Designing a minibinder against a Nocardia anti-sigma factor

How do you cover a greasy patch of protein when charged side chains crowd around it? That is the chemical problem posed by this site on an anti-sigma factor from Nocardia. What I describe as structures and binding effects are all computed predictions, and none is a measurement.

The target sequence, which may be a single domain of the protein: MVQVMAGGEGREPVEKADDGSSSARRDTEPGVAVGIRVPAELDQLLMLRSLAETVALIADFTLDAVTDIRVVLDEVATALMLAVAPDAVIDCDFRYDDEAMTVTVRSVSRTEDAFRGNDFGWQLALTLADFLEASTAPFDSALGGYPVLVSFRRVRSHVDGS

Our starting binder, 72 residues long: MTPAEKAIQNAKDRIESQQEDFSYFETRHLAKAAQNPEKAEEILAVIDFLKRAFEQSQRDLADEIADIEAAM

Modelled complex:
């Protein structure tokens, strides 16, 4: 079984090792934010895909970057939807500025390891994103599962002179 | 559509989506390897790894469809 790093060094999946800052995303950061909440069911993927593409196009990302964002989100959301606790929702935020798009996906999983593994979709997401990190909080009896947060980032351009 | 028929359609849709996504990835990364000889072995190794994961996922989805159909 082989693991692919997501835009960084170290352990799988890539974690934010320097949590000395208060959070992964600060509300005081400049940028534009759009969010959506849908039931965590596979037939809701179209809504997430469509919004991701629309936001990235409005933000003037390249067609390659729009595709990367859509594919990563699709794979992350699919993994979550297959792992969710009963009646869970997917809460997805898109934030962009002049450097990158950062996407944050939250839900409640039945298991601690919603994203662990060797499946194609997760490995593809690790390869296409510039940064991808997943975290799972301890079991929450009020929610009936494990709160999960996935964050990934795609910069506007990788190619010099693109 | 019955629940079984919906599950089959969902699996078929995932098969097709994975094929499109792998093709997109492979085409772009083969081009990168051709343009960057110093990184070509590294890039090709990633392509090979993802291709094996893709093929396994395709088999798993096809098996899921066959299992559902056999139980119908």
């Amino acid at each position: 079984m082989v693991q692919v790093m997501a835009g960084g060094e170290g352990r799988e999946p890539v974690e934010k090792a320097d949590d000395g800052s208060s959070s992964a995303r600060r509300d005081t950061e400049p940028g534009v934010a759009v969010g959506i909440r849908v039931p965590a069911e596979l037939d809701q993927l179209l809504m997430l895909r469509s919004l991701a593409e629309t936001v990235a196009l409005i933000a003037d990302f390249t067609l390659d970057a729009v595709t990367d964002i859509r594919v990563v989100l699709d794979e992350v959301a699919t993994a979550l939807m297959l792992a969710v606790a009963p009646d869970a929702v997917i809460d997805c935020d898109f934030r962009y500025d002049d450097e990158a798009m950062t996407v944050t996906v939250r839900s409640v999983s039945r298991t601690e390891d919603a994203f662990r593994g060797n499946d194609f979709g997760w490995q593809l997401a690790l390869t296409l994103a510039d940064f991808l990190e997943a975290s799972t909080a301890p079991f929450d009896s009020a929610l009936g599962g494990y709160p999960v947060l996935v964050s990934f980032r795609r910069v506007r351009s990788h190619v010099d002179g693109s | 559509m019955t629940p079984a028929e919906k599950a089959i359609q969902n699996a078929k849709d995932r098969i097709e989506s994975q094929q499109e996504d792998f093709s997109y990835f492979e085409t772009r990364h083969l081009a990168k390897a051709a343009q960057n000889p110093e990184k070509a072995e590294e890039i090709l190794a990633v392509i090979d790894f993802l291709k094996r994961a893709f093929e396994q996922s395709q088999r798993d989805l096809a098996d899921e469809i066959a299992d559902i159909e056999a139980a119908m």

The site is mostly helical. On one stretch, the target displays Phe120, Gln123, Leu124 and Thr127. On another, it sets Val71 among Asp64, Asp68, Arg70, Asp74 and Glu75. The binder's first helix reaches both stretches, while its second lies against the Phe120 stretch. We make replacements in the binder and compare each design with the incumbent, the best design so far.

1. We begin with p.Leu50Phe + p.Ala53Leu, which together decrease the binder's predicted affinity. Phe50 keeps the leucine's contacts and adds the target's Phe120, while Leu53 spreads to the target's Asp119 and Gln123. But the binder's Phe25 loses the target's Thr127, and its Phe49 loses Gln123. The added bulk may be displacing its neighbors, so we keep the starting design.

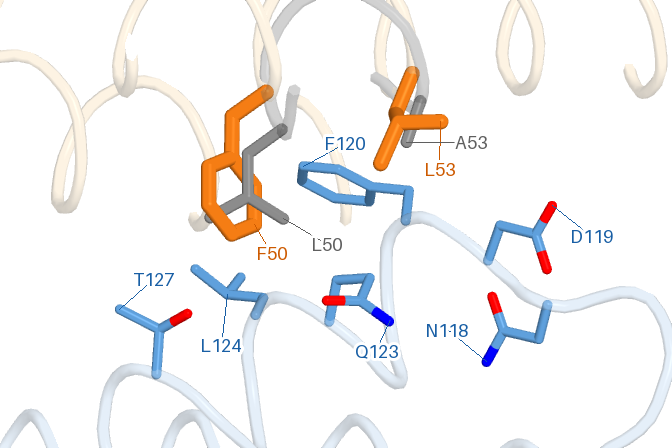
Here is p.Leu50Phe + p.Ala53Leu beside the target's Phe120, Gln123 and Leu124, with old side chains gray, new ones orange and target residues blue. Throughout, dashed lines are the polar contacts of just the one model drawn; the description keeps to bonds found in a majority of the models.

2. For p.Gln35Arg + p.Leu50Ile, our calculations indicate that complex formation is favored. Neither side chain at position 35 holds a steady contact with the target. Ile50 trades the target's Thr127 for Phe120, keeping Gln123 and Leu124. Its branched shape may fit well here, but we cannot divide the credit between the replacements. Both enter the new incumbent.

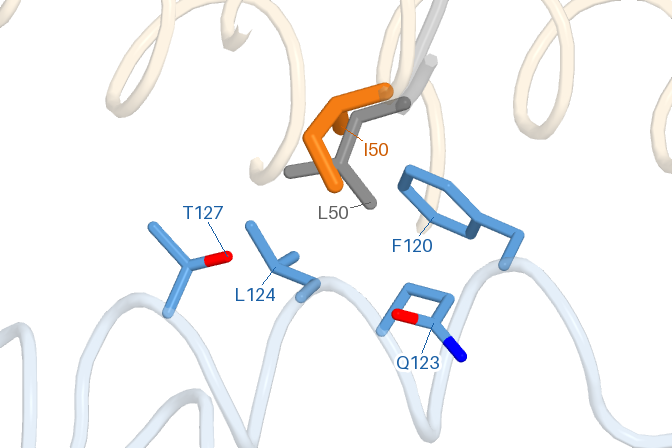
We see p.Leu50Ile with the target's Phe120, Gln123, Leu124 and Thr127.

3. Now we modify the binder through p.Asp21Leu + p.Lys32Pro, and its computed affinity falls sharply. Leu21 gives up a salt bridge to the target's Arg70 and gains packing against Glu75, Phe120 and Leu124. Position 32 loses only a glancing contact, but proline lacks the backbone hydrogen that a helix needs. Distortion could explain why the binder's Lys6 loses its salt bridge to the target's Asp43, and its Tyr24 a hydrogen bond to the backbone of Asp64. We keep neither replacement.

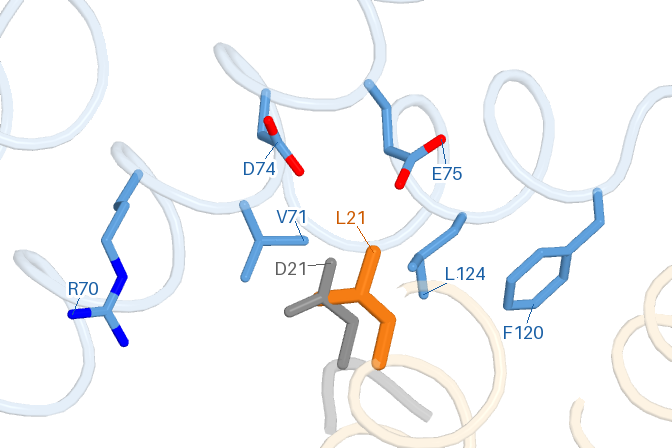
This is p.Asp21Leu among the target's Arg70, Val71, Glu75 and Phe120.

4. If we introduce p.Arg28Lys, binding is expected to stay about the same. Lysine preserves the salt bridge to the target's Asp68 and pairs with Asp64, where arginine simply packs. Both sit near the target's positive Arg154. Either cation seems to suit this acidic corner, and the incumbent stands.

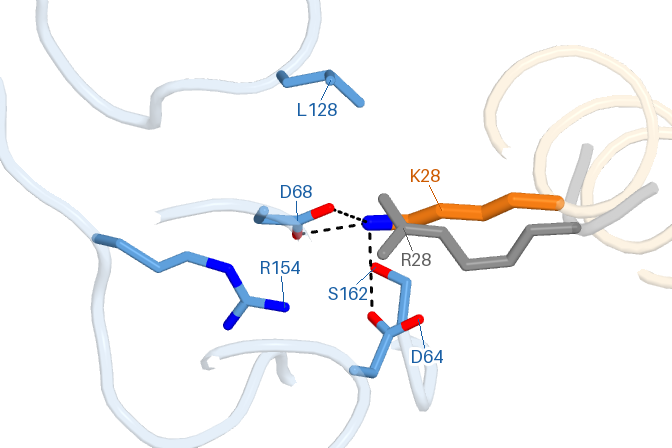
The target's Asp64, Asp68 and Arg154 are drawn with p.Arg28Lys.

5. Within the binder, p.Ser17Lys leaves predicted affinity essentially unaltered. Serine only grazes the target's Arg49 and Asp74. Lysine lies against Arg49, but brings its charge close to both that arginine and Arg70. Packing and repulsion may cancel, and we retain serine.

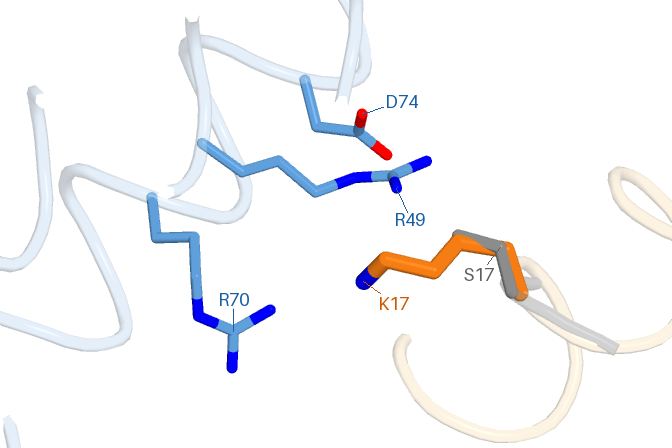
Here p.Ser17Lys appears with the target's Arg49, Arg70 and Asp74.

6. Our calculations find p.Tyr24Met + p.Phe25Tyr roughly neutral toward complex formation. Met24 still rests on the target's Thr67, but loses the hydrogen bonds to Asp68 and the Asp64 backbone. Meanwhile, Tyr25 adds the target's Thr127 to its Leu124 contact, and the binder's Arg28 picks up a salt bridge and a backbone hydrogen bond with the target's Asp64. These gains plausibly offset the losses. The incumbent stays.

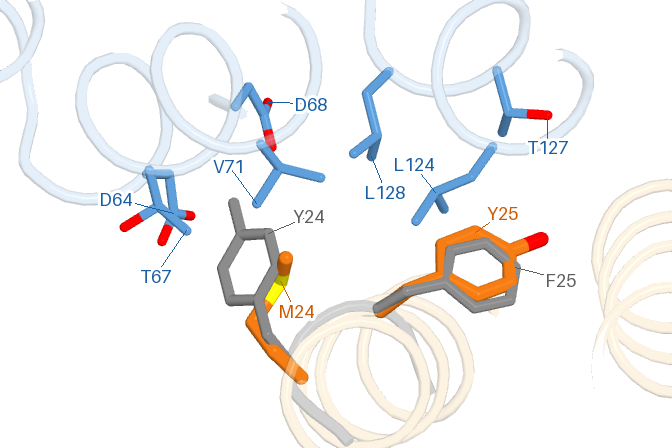
We see p.Tyr24Met + p.Phe25Tyr facing the target's Asp64, Asp68, Leu124 and Thr127.

7. Next we make p.Arg14Phe + p.Val46Leu, and modelled affinity falls. Phe14 keeps the target's Thr78 and adds Leu82, while Leu46 settles against Thr127, which valine only brushes. Elsewhere, the binder's Tyr24 gains the target's Val71 and its Lys32 pairs with Asp160, but the bridge from its Lys6 to Asp43 disappears. These contacts do not clearly explain the decline. We drop both replacements.

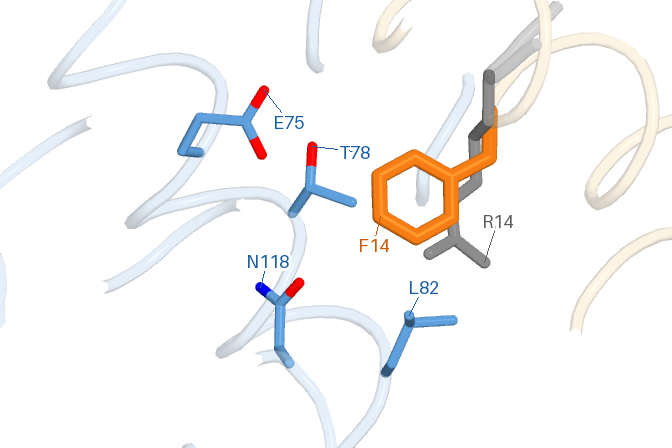
This view shows p.Arg14Phe near the target's Thr78 and Leu82.

8. If p.Lys6Glu + p.Ile50Val goes into the binder, binding is predicted to weaken. Reversing the charge at position 6 removes the salt bridge to the target's Asp43. Valine, a carbon shorter than isoleucine, holds the target's Phe120 but no longer reaches Gln123 or Leu124. Either loss could be responsible, and we keep the incumbent.

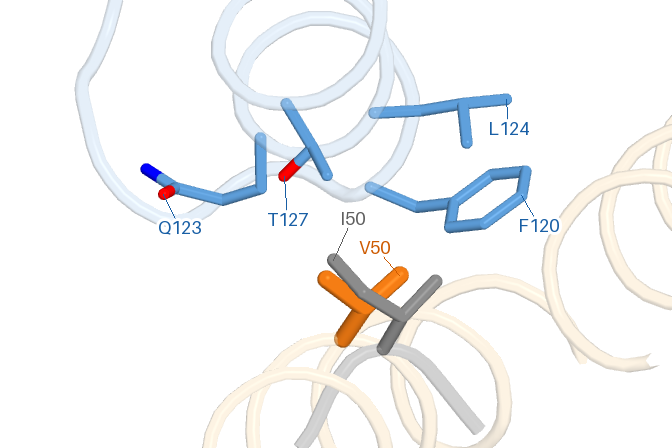
Here is p.Ile50Val opposite the target's Phe120, Gln123 and Leu124.

9. Within the second helix, p.Ile50Gly greatly decreases the binder's computed affinity. Where isoleucine packs against the target's Phe120, Gln123 and Leu124, glycine scarcely meets Phe120. A new salt bridge from the binder's Arg35 to the target's Asp160 does not rescue it. Because this replacement comes alone, we can tie the loss to position 50, probably through missing packing and glycine's poor helix propensity. Isoleucine stays.

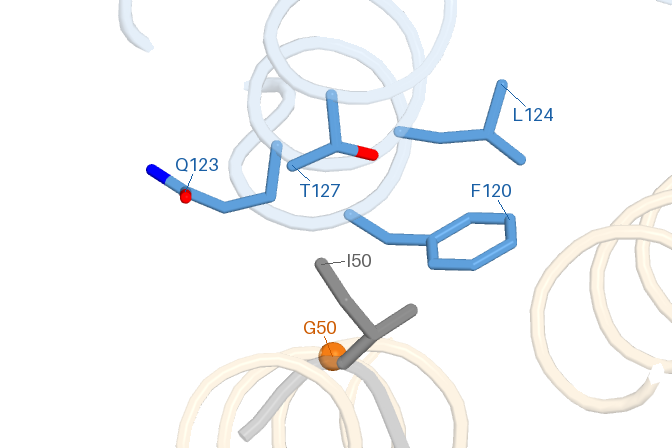
The target's Phe120, Gln123 and Leu124 are shown with p.Ile50Gly.

10. With p.Phe25Met, our calculations indicate little effect on complex formation. Methionine covers the target's Leu124 as the ring does, while the binder's Tyr24 gains the target's Val71 and its Ile50 gains Thr127. A flexible hydrophobic chain apparently serves here too. The incumbent keeps its phenylalanine.

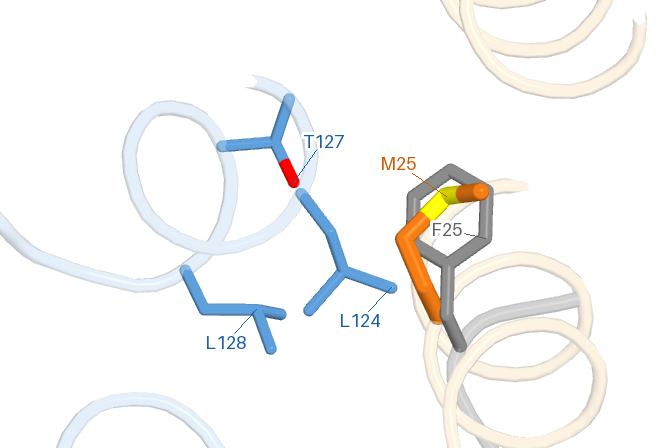
We see p.Phe25Met beside the target's Leu124, Thr127 and Leu128.

11. Through p.Ile50Leu + p.Phe54Ile we modify the second helix, and predicted affinity falls. Both positions keep their partners on the target: Phe120, Gln123 and Leu124 for position 50, and Phe120 for position 54. The binder's Tyr24 even gains the target's Val71. The contacts leave this unexplained, though isoleucine may cover Phe120 less well than a ring does. Neither replacement goes forward.

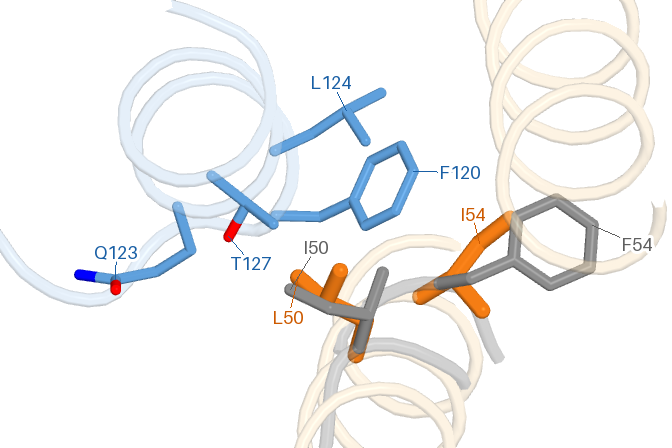
This is p.Ile50Leu + p.Phe54Ile around the target's Phe120 and Leu124.

12. If we introduce p.Asp21Tyr, binding is expected to improve. Aspartate pairs with the target's Arg70, but sits near the like charges of Asp74 and Glu75. Tyrosine packs against both acids and Val71, and hydrogen-bonds to Asp74. The binder's Glu20 then takes over the bridge to the target's Arg70. So we appear to relieve repulsion while preserving a charge pair, and this becomes the incumbent.

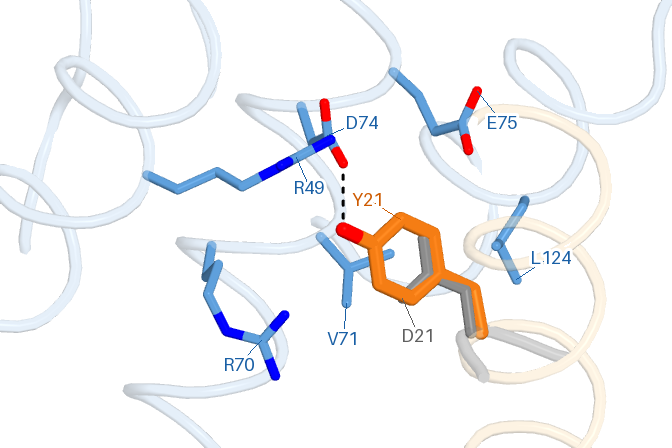
Here p.Asp21Tyr sits among the target's Arg70, Val71, Asp74 and Glu75.

13. At the same position, p.Tyr21Val decreases the binder's predicted affinity. Valine keeps the target's Val71 and touches Phe120 and Leu124, but abandons Asp74 and Glu75. The bridge from the binder's Glu20 to the target's Arg70 also goes. Valine is uncharged too, so I infer that tyrosine's reach and hydroxyl contribute something beyond removing a charge. We keep tyrosine.

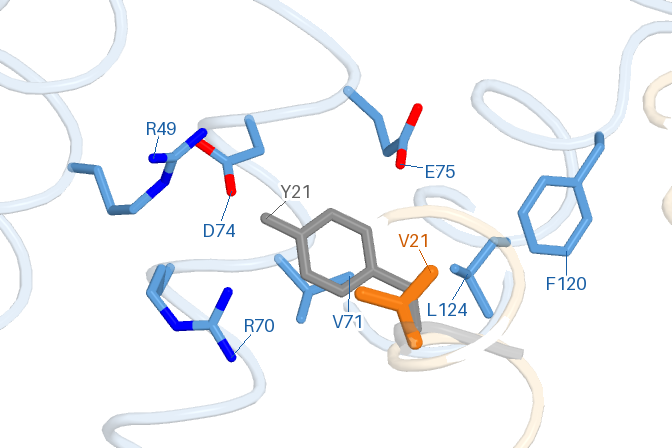
We see p.Tyr21Val with the target's Val71, Asp74, Glu75 and Phe120.

14. Our calculations indicate that p.Phe22Glu + p.Ile50Thr strongly disfavors complex formation. The model cannot place this binder reliably, so I have no new contacts to describe. In the incumbent, both residues lie against the target's Phe120. A charge and a hydroxyl would presumably be costly to bury against that ring. We discard the pair.

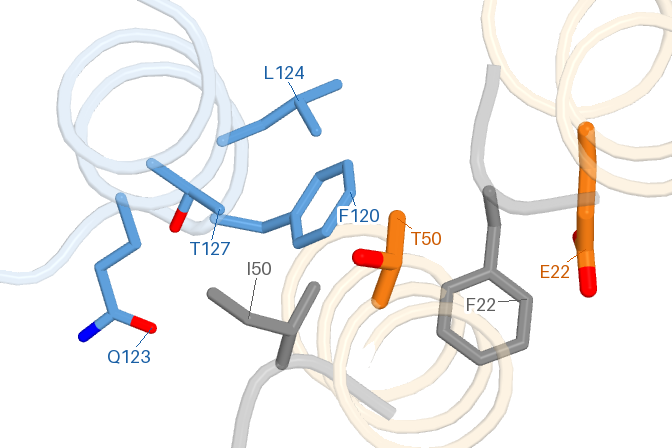
This view shows p.Phe22Glu + p.Ile50Thr with the target's Phe120 and Gln123.

15. We modify the binder through p.Tyr24Phe + p.Ala53Tyr, and computed affinity drops steeply. Again the binding position is uncertain. Phe24 lacks the hydroxyl with which tyrosine can bond to the target's Asp68 and Asp64 backbone, although methionine is tolerated without it in design 6. Tyr53 puts a large ring where alanine meets the target's Phe120. Crowding is plausible, but neither replacement is tested alone, and the incumbent stands.

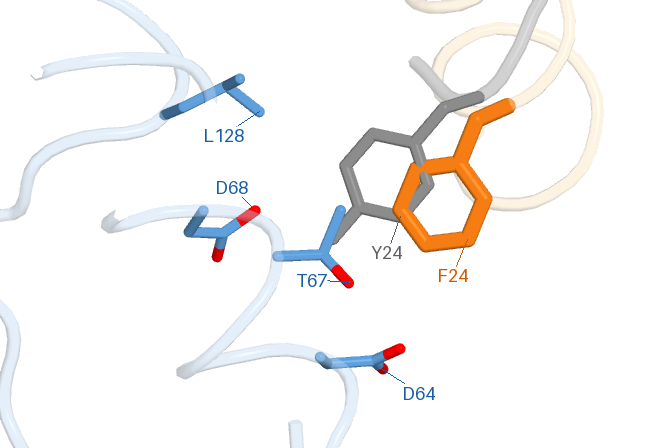
Here p.Tyr24Phe is laid onto the earlier design's pose, beside the target's Asp64, Thr67 and Asp68.

16. If p.Ser17Thr + p.Ala53Lys is introduced, binding is predicted to improve. Thr17 merely skims the target's Arg49 and Asp74. Lys53 keeps the target's Phe120, extends along Gln123 and Asp119, and forms a salt bridge with that aspartate. Elsewhere, the binder's Arg14, Tyr21 and Arg35 gain polar links to the target's Asn118, Arg70 and Asp160, respectively. Lysine's greasy stem and charged tip look well matched to this edge, but the gain belongs to the pair. Both join the incumbent.

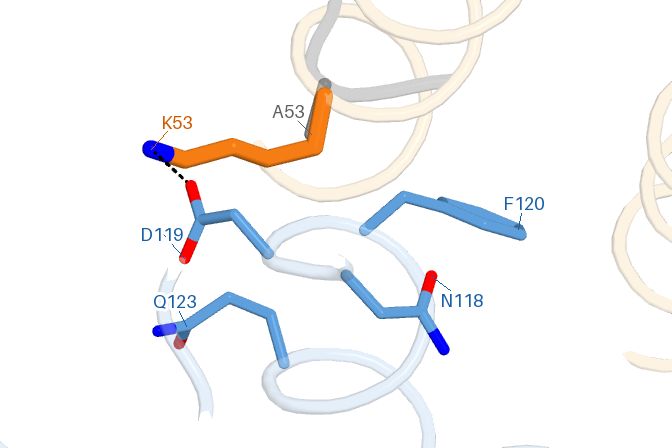
The target's Asp119, Phe120 and Gln123 are drawn with p.Ala53Lys.

17. Within this binder, p.Ile50Leu does not appreciably alter modelled affinity. Leucine exchanges the target's Phe120 for Thr127, and the binder's Lys53 loses the target's Gln123. The isomers seem interchangeable here, which cautions against crediting isoleucine for design 2. It also points toward position 54 in design 11, although the background differs. We retain isoleucine.

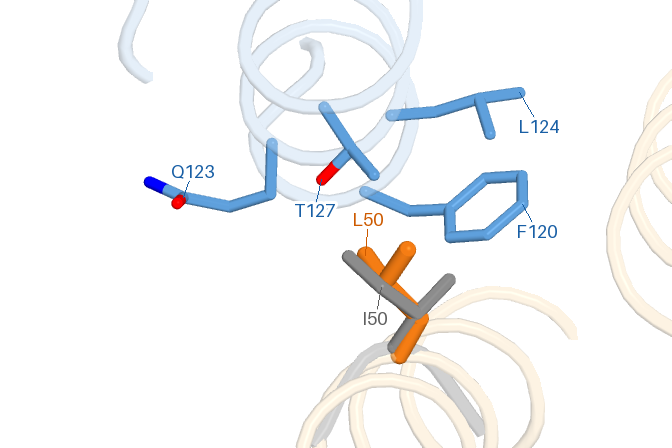
We see p.Ile50Leu against the target's Phe120, Gln123, Leu124 and Thr127.

18. Our calculations find p.Phe49Ile + p.Lys53Leu about neutral toward complex formation. Ile49 lets go of the target's Gln123. Leu53 packs against the target's Asp119, Phe120 and Gln123 as lysine does, without the salt bridge, and the binder's Ile50 shifts from the target's Leu124 to Thr127. Packing may therefore matter more than charge at position 53, and Phe50 becomes the likelier burden in design 1. The incumbent stays.

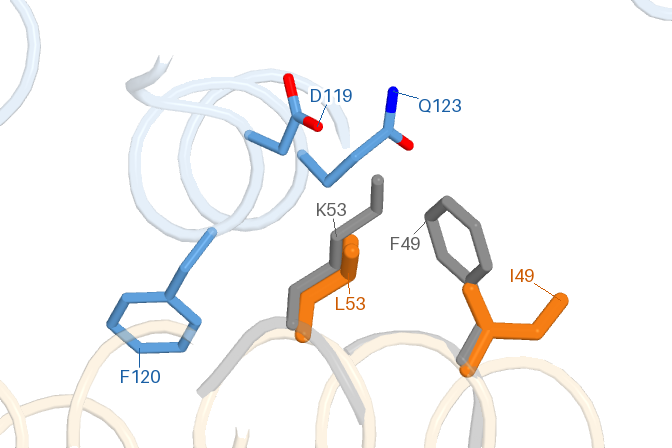
This is p.Phe49Ile + p.Lys53Leu beside the target's Asp119, Phe120 and Gln123.

That leaves design 16 as the best overall, with a confidently modelled interface and much stronger predicted binding than the start. It carries p.Ser17Thr + p.Asp21Tyr + p.Gln35Arg + p.Leu50Ile + p.Ala53Lys.

Its sequence is: MTPAEKAIQNAKDRIETQQEYFSYFETRHLAKAARNPEKAEEILAVIDFIKRKFEQSQRDLADEIADIEAAM

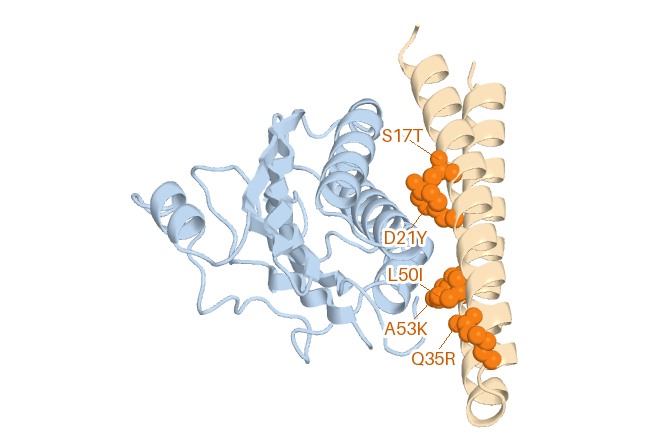
The whole final complex shows the target in pale blue and the binder in pale orange, with side chains that differ from the start as orange spheres.

So what does this target want? The predictions favor hydrophobic cover around its Phe120 and Leu124. In the binder, that means isoleucine or leucine at position 50, phenylalanine or methionine at 25, and probably rings at 22 and 54. Lysine or leucine fits at 53.

For the charged stretch, they favor tyrosine at binder position 21, with Glu20 pairing with the target's Arg70. Arginine or lysine at binder position 28 suits the target's Asp68. The binder's Tyr24 adds hydrogen bonds that appear replaceable, and its Lys6 and Arg35 add outlying salt bridges of uncertain value.

The predictions argue against glycine at binder position 50, and prefer tyrosine to aspartate or valine at 21. More tentatively, since these come from paired replacements, they warn against proline in the first helix, polar residues at 22 and 50, and aromatic bulk at 50 or 53.